Design review of a minibinder against a bacterial group 1 truncated hemoglobin

Target, group 1 truncated hemoglobin: MTQTVPDTRRLAPEADPATAPDHGGTATLYERLGGAYGICGAVDVLVDRLFANVKVNANEKVHEHHGNPANAAGYKFLVSAWSIEAAGGPKCYIGHDMQVAHEHLSIDEDGFNAVYFEIEATLHYLGVPEPETAEFMAIIESYRSMVVQA

Starting binder, 66 residues: PEELDEMLERFGGSEEWQRLWRIYFRYIERKEQGDDGNAAEIAEDWAEIKRLARELMGDDVEVDDQ

Modelled complex:
């Protein structure tokens, strides 16, 4: 039996991950990214890089949030929680949904792309394998239409 | 465990932020281990996470590109 729509996802309901925790049998992207510790470590690096990225900060409304160092801890926590859940980990995100969280920022295509490329660059810097990087970046891309306003 | 201590050292932040992170990771680990007698502890951790996160972040913290 094979799936008739062979995209990046496959049916693998009986794949046998010996002794693996029960997440539906196949290792989730969350697990493949190193679970909570792996994702939070990556987000720690990412947020620092985003706060320093001149193209990301070219948006004045974004720069206002990044200009306050006290906001970094909150961003790291919220981004980590979001990323864990987005990758298929436990439900743990308590921030606003992506549309509400970004509706006041007037983010244009260049602003989204700056963040997109910084995320991808951070994953490469950290040695995340290409398949996992591609899967996570596809999730990020799926939010473009909710985030871009300009 | 020791990975958590290393991460929190790098994260910095106030004692309240480090407390939130410790409970958060404990919550995640307990959920991953399954519910073999951990259900009450998981519920307590989640309630405390929500309380601390609201105290620390309120509605003023926005996350725009995750």
């Amino acid at each position: 039996m094979t799936q008739t729509v062979p995209d990046t996802r496959r049916l693998a309901p009986e794949a046998d991950p010996a002794t693996a925790p029960d997440h539906g049998g196949t290792a989730t992207l969350y697990e493949r990214l190193g679970g909570a510790y792996g994702i939070c470590g990556a987000v720690d690096v990412l947020v620092d890089r985003l706060f320093a990225n001149v193209k990301v900060n070219a948006n004045e409304k974004v720069h206002e949030h990044h200009g306050n160092p006290a906001n970094a801890a909150g961003y790291k926590f919220l981004v980590s929680a979001w990323s864990i859940e987005a990758a298929g980990g436990p439900k743990c995100y308590i921030g606003h949904d992506m549309q509400v969280a970004h509706e006041h920022l007037s983010i244009d295509e260049d602003g989204f792309n700056a963040v997109y490329f910084e995320i991808e660059a951070t994953l490469h810097y950290l040695g995340v394998p290409e398949p996992e990087t591609a899967e996570f970046m596809a999730i990020i891309e799926s939010y473009r239409s909710m985030v871009v306003q300009a | 465990p020791e990975e958590l201590d290393e991460m929190l050292e790098r994260f910095g932040g106030s004692e309240e932020w480090q407390r939130l992170w410790r409970i958060y990771f404990r919550y995640i680990e307990r959920k991953e281990q399954g519910d073999d007698g951990n259900a009450a502890e998981i519920a307590e951790d989640w309630a405390e996470i929500k309380r601390l996160a609201r105290e620390l972040m309120g509605d003023d913290v926005e996350v725009d590109d995750q």

The site is a largely nonpolar helical surface around target Y37, C40, F77 and I84, bordered by a loop running from P90 to H96. The binder's second helix covers the middle with W17, W21, Y24 and F25. Its first helix meets target Y37 and D44, while its third helix and tail reach target L78, I94 and H96. All structures and outcomes here are computed predictions, not laboratory measurements.

The first candidate, E32D, leaves predicted binding about the same and is not kept. Either acid hydrogen-bonds to target Y30 and rests against it, so this second-helix position seems to tolerate a shorter side chain.

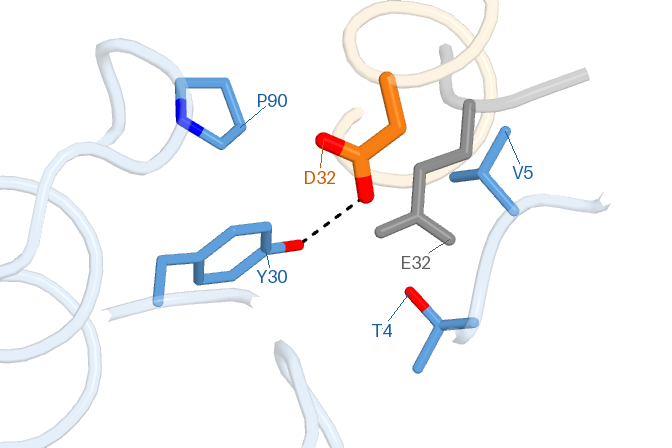
E32D near target Y30 and P90, with the old side chain gray, the new one orange and target residues blue. In every panel, a dashed line is a polar contact in that particular model; only those that persist from model to model count as bonds in the text.

I28L/K31M/D65F also has a neutral predicted effect, leaving the starting design as the current lead. In the second helix, L28 adds target I84 to its contacts and M31 stays against target P90. In the tail, F65 reaches target I94. The added nonpolar contact brings no evident benefit.

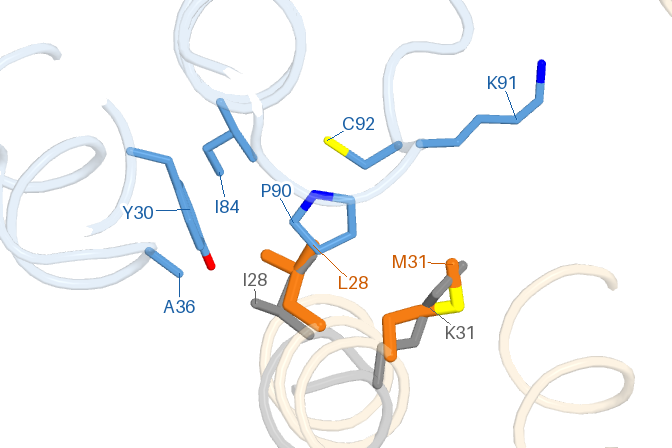
I28L and K31M beside target A36, I84, P90 and C92.

Y24F/D64R is a better predicted binder and becomes the current lead. F24 sits against target F77, A81, I84 and C92, as the tyrosine did, while R64 in the tail has no stable partner in this model. Shedding a hydroxyl may suit that nonpolar pocket, but neither edit is tested alone.

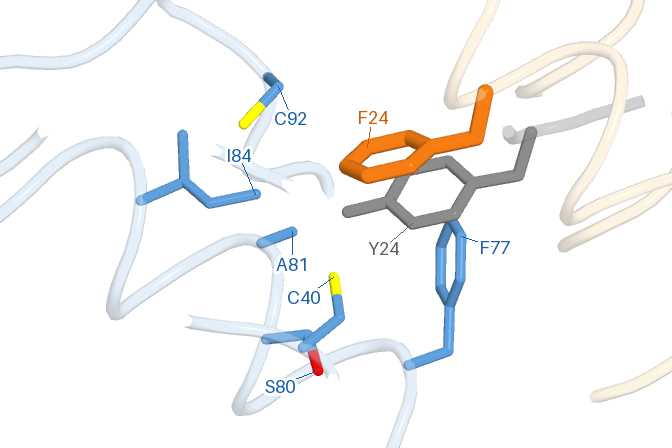
Y24F among target F77, A81, I84 and C92.

E62V is predicted to strengthen binding and is carried forward. The glutamate hydrogen-bonds to target H96 and, through its backbone, to target I94. Valine instead lies against I94, while binder V63 takes over the backbone pairing and binder D60 bonds to H96. A small nonpolar residue may favor this new alignment of the tail.

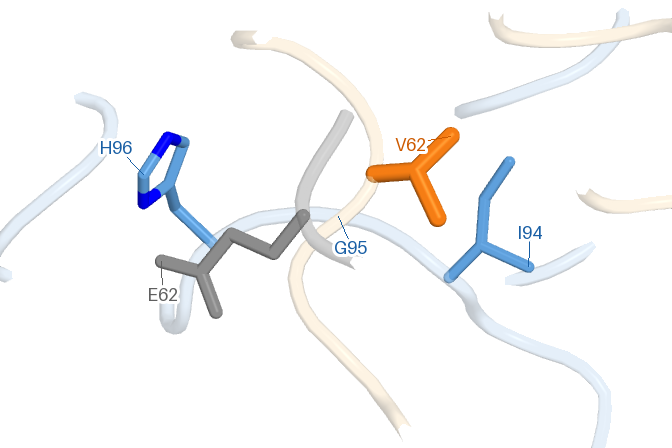
E62V alongside target I94, G95 and H96.

L4M/F11G/M57K is expected to hurt. M4 still meets target Y37, but glycine gives up the ring's contacts with target C40 and D44, and K57 leaves target G74 and L78. The binder also shifts on the target. Lost nonpolar contact at either position is a plausible cause.

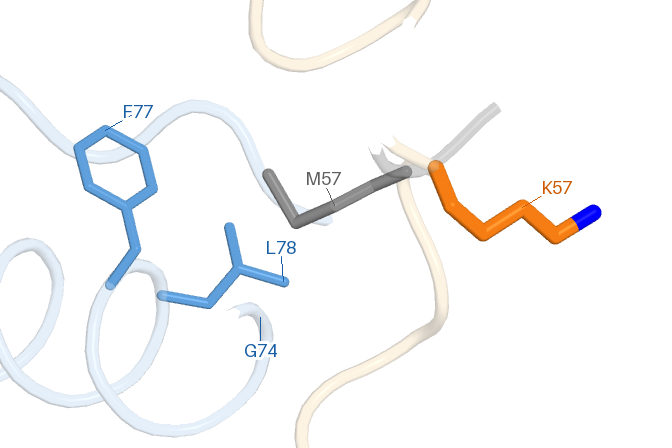
M57K near target G74, F77 and L78.

V62I makes a poorer predicted binder. Isoleucine touches target I94 just as valine does, and the only loss is distant, between binder E3 and target Y37. The contacts do not explain the cost of this small enlargement.

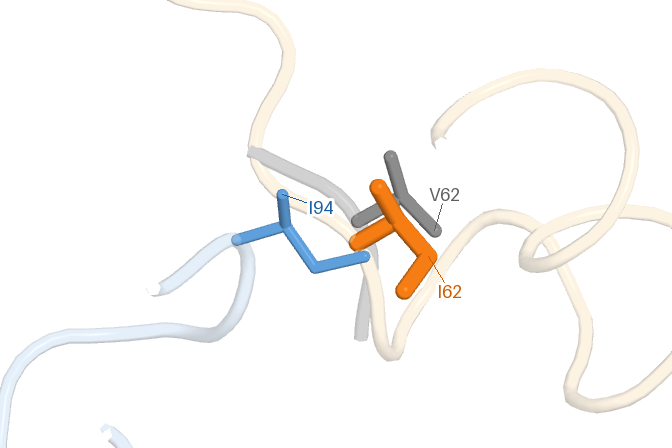
V62I next to target I94.

For E3M/F24R, the predicted effect is strongly negative. R24 hydrogen-bonds to target S80 and the backbone of F77, but no longer reaches I84 or C92, and M3 loses the contact with target Y37. Placing a charge in a nonpolar pocket probably costs more than the new bonds return, though the two edits are not separated.

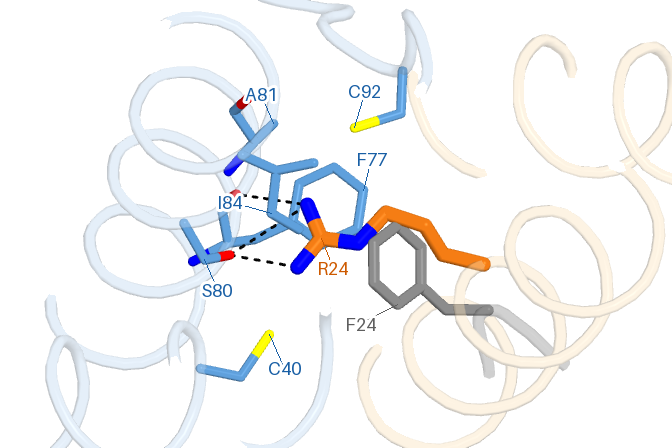
F24R among target F77, S80, A81, I84 and C92.

W17E is predicted to weaken binding. Tryptophan spans target A73, G74 and F77, whereas glutamate keeps only A73. The tail also slips, with binder V62 replacing V63 as the backbone partner of target I94. This patch seems to want a broad ring over it.

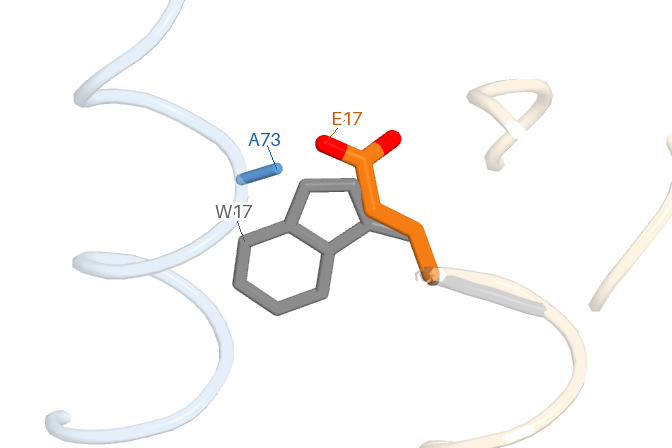
W17E by target A73, with the old binder laid onto the new pose.

L4V/F11Y/V62L is a poorer predicted binder. V4 retains target Y37, and Y11 trades packing against target C40 for a hydrogen bond to its backbone. L62 only grazes the target loop, and binder V63 loses its hold on target I94, G95 and H96. As with V62I, a residue larger than valine may fit badly, although the other edits could contribute.

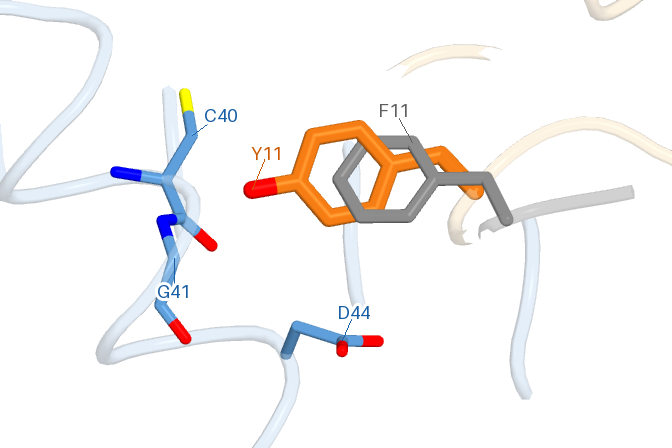
F11Y near target C40, G41 and D44, with the old binder laid onto the new pose.

F24V/M57R is expected to hurt badly. Of the pocket that phenylalanine fills, V24 reaches only target F77, while R57 keeps target G74 but loses L78, and the binder moves. An underfilled pocket and a charge beside a nonpolar patch are both reasonable suspects.

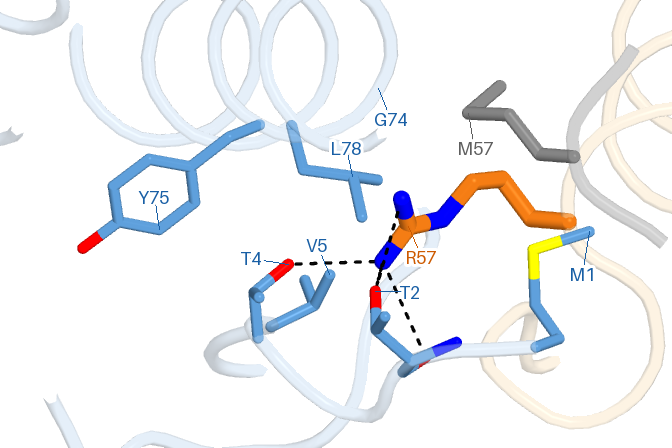
M57R near target G74, Y75 and L78.

The predicted effect of W17L/V63W is negative. L17 holds only target A73, as glutamate did, suggesting that nonpolar character cannot replace the ring's reach. W63 loses valine's backbone pairing with target I94 and its contacts with G95 and H96. Either loss could account for the result.

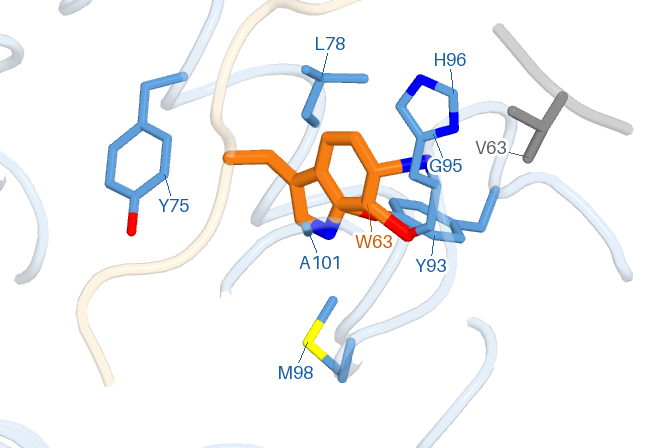
V63W near target Y93, G95 and H96, with the old binder laid onto the new pose.

F24W/Y27F/R64M is predicted to weaken binding. W24 adds contact with target C40 and a hydrogen bond to the backbone of C92, but F27 lacks the hydroxyl that bonds to the backbone of target K91. In the current lead, R64 now forms a salt bridge with target E85 and bonds to the backbone of Y93, and methionine does neither. These polar losses may outweigh the gains, or tryptophan may crowd the pocket.

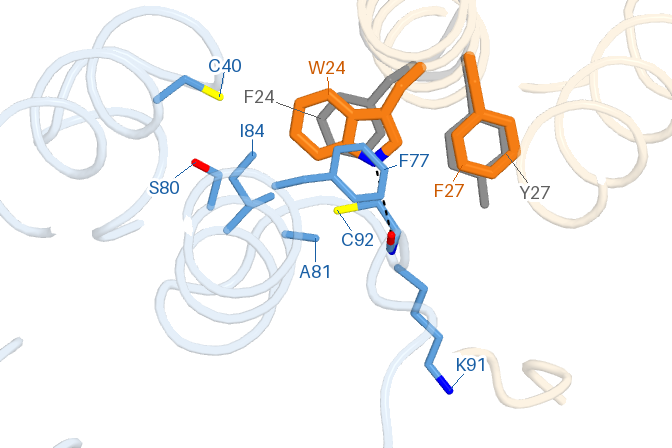
F24W and Y27F with target C40, F77, I84, K91 and C92.

P1N/M7L/K31R is expected to help, and all three edits enter the current lead. N1 hydrogen-bonds to target Y37, which proline only brushes. L7 keeps Y37 but lets go of target C40, and R31 stays on target P90 while adding a bond to the backbone of K91. The new hydrogen bonds at the rim are a plausible explanation, but no edit can be credited alone.

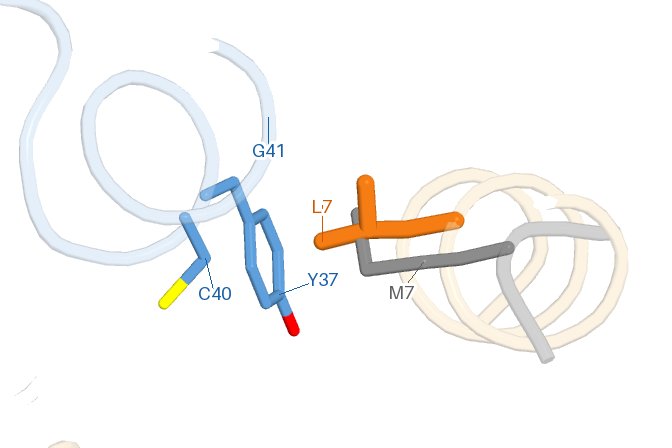
M7L beside target Y37, C40 and G41.

L20Y gives a poorer predicted binder. Both side chains touch target F77, but with tyrosine present, binder W21 loses target K76 and S80. The larger ring may disturb the seating of its neighbor.

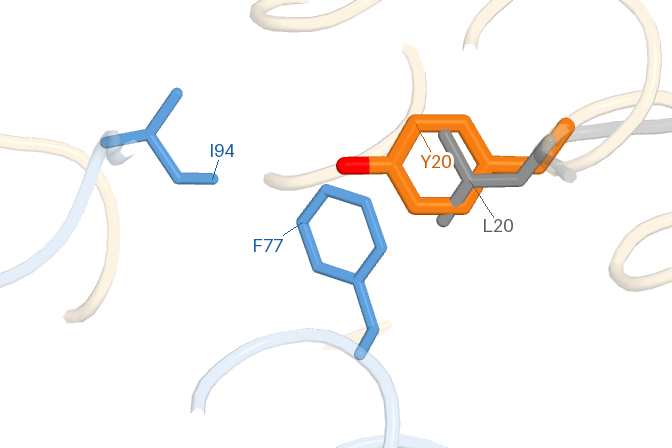
L20Y near target F77 and I94.

W17E, now made on the updated lead, again has a negative predicted effect. Contact with target G74 and F77 disappears and the tail slips as before, so the preference for tryptophan holds in both backgrounds.

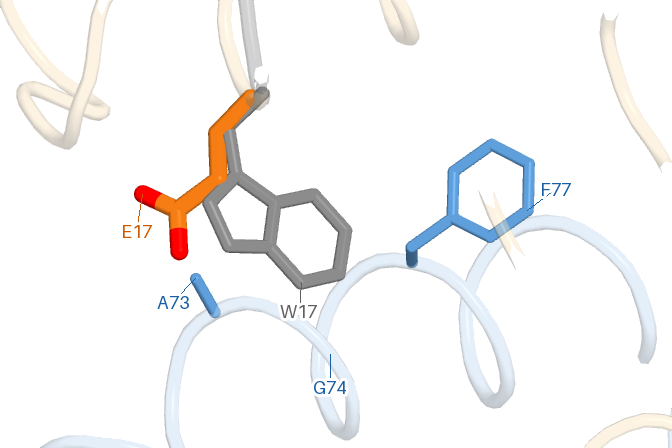
W17E facing target A73, G74 and F77.

Combining two earlier edits as W17E/E32D is expected to hurt. D32 preserves the bond to target Y30, while the losses seen with W17E recur. Since E32D alone was neutral in the starting design, removal of the tryptophan is the likely cause.

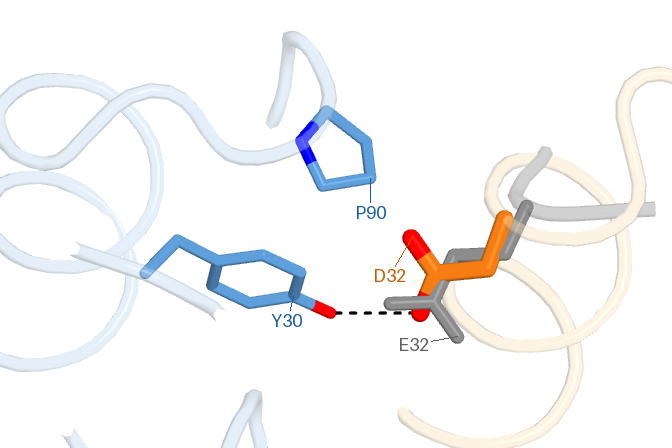
E32D beside target Y30 and P90.

L4T/I28L is predicted to weaken binding. T4 makes only glancing contact with target Y37, whereas L28 keeps target P90 and C92. I28L appeared earlier in a neutral candidate, which points tentatively to the smaller, more polar threonine.

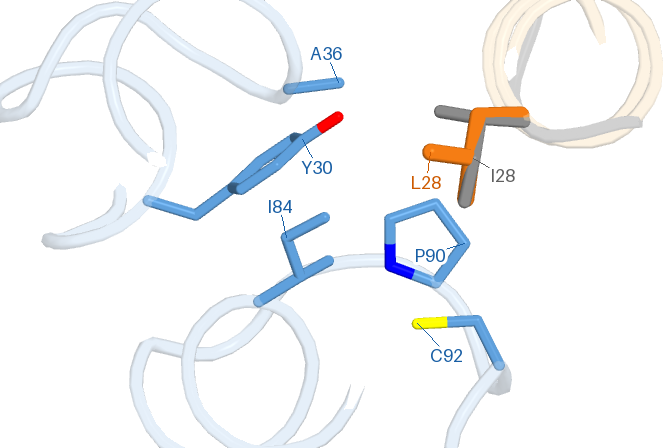
I28L among target A36, I84, P90 and C92.

The best design carries P1N/M7L/Y24F/K31R/E62V/D64R. It is a far better predicted binder than the start, with a confidently modelled interface.

Final sequence: NEELDELLERFGGSEEWQRLWRIFFRYIERREQGDDGNAAEIAEDWAEIKRLARELMGDDVVVRDQ

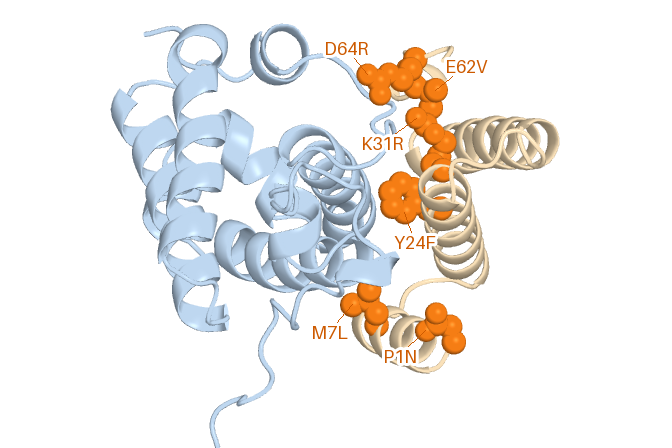
The final complex, with the target pale blue, the binder pale orange and side chains that differ from the start as orange spheres.

The predictions favor an aromatic core on the binder's second helix: W17 across target A73, G74 and F77, W21 beside it, and F24 in the pocket lined by target F77, A81, I84 and C92. Single edits support tryptophan over glutamate at 17 and leucine over tyrosine at 20. The largest predicted losses come in candidates that put arginine or valine at 24. Around this core, binder L4, F11 and M57 supply nonpolar contacts that appear worth keeping, though that evidence comes from combined edits.

Along the target loop, the predictions favor valine at binder position 62, with V63 pairing backbone to backbone with target I94, and every candidate that enlarges either valine fares worse. At the rim, the favored design has polar side chains with specific partners: binder N1 with target Y37, binder Y27 and R31 with the backbone of target K91, an acid at binder 32 with target Y30, and binder R10 and R64 with target D44 and E85, respectively. The models argue against charging or shrinking the core, adding bulk at 62 or 63, and giving up nonpolar coverage for an extra hydrogen bond.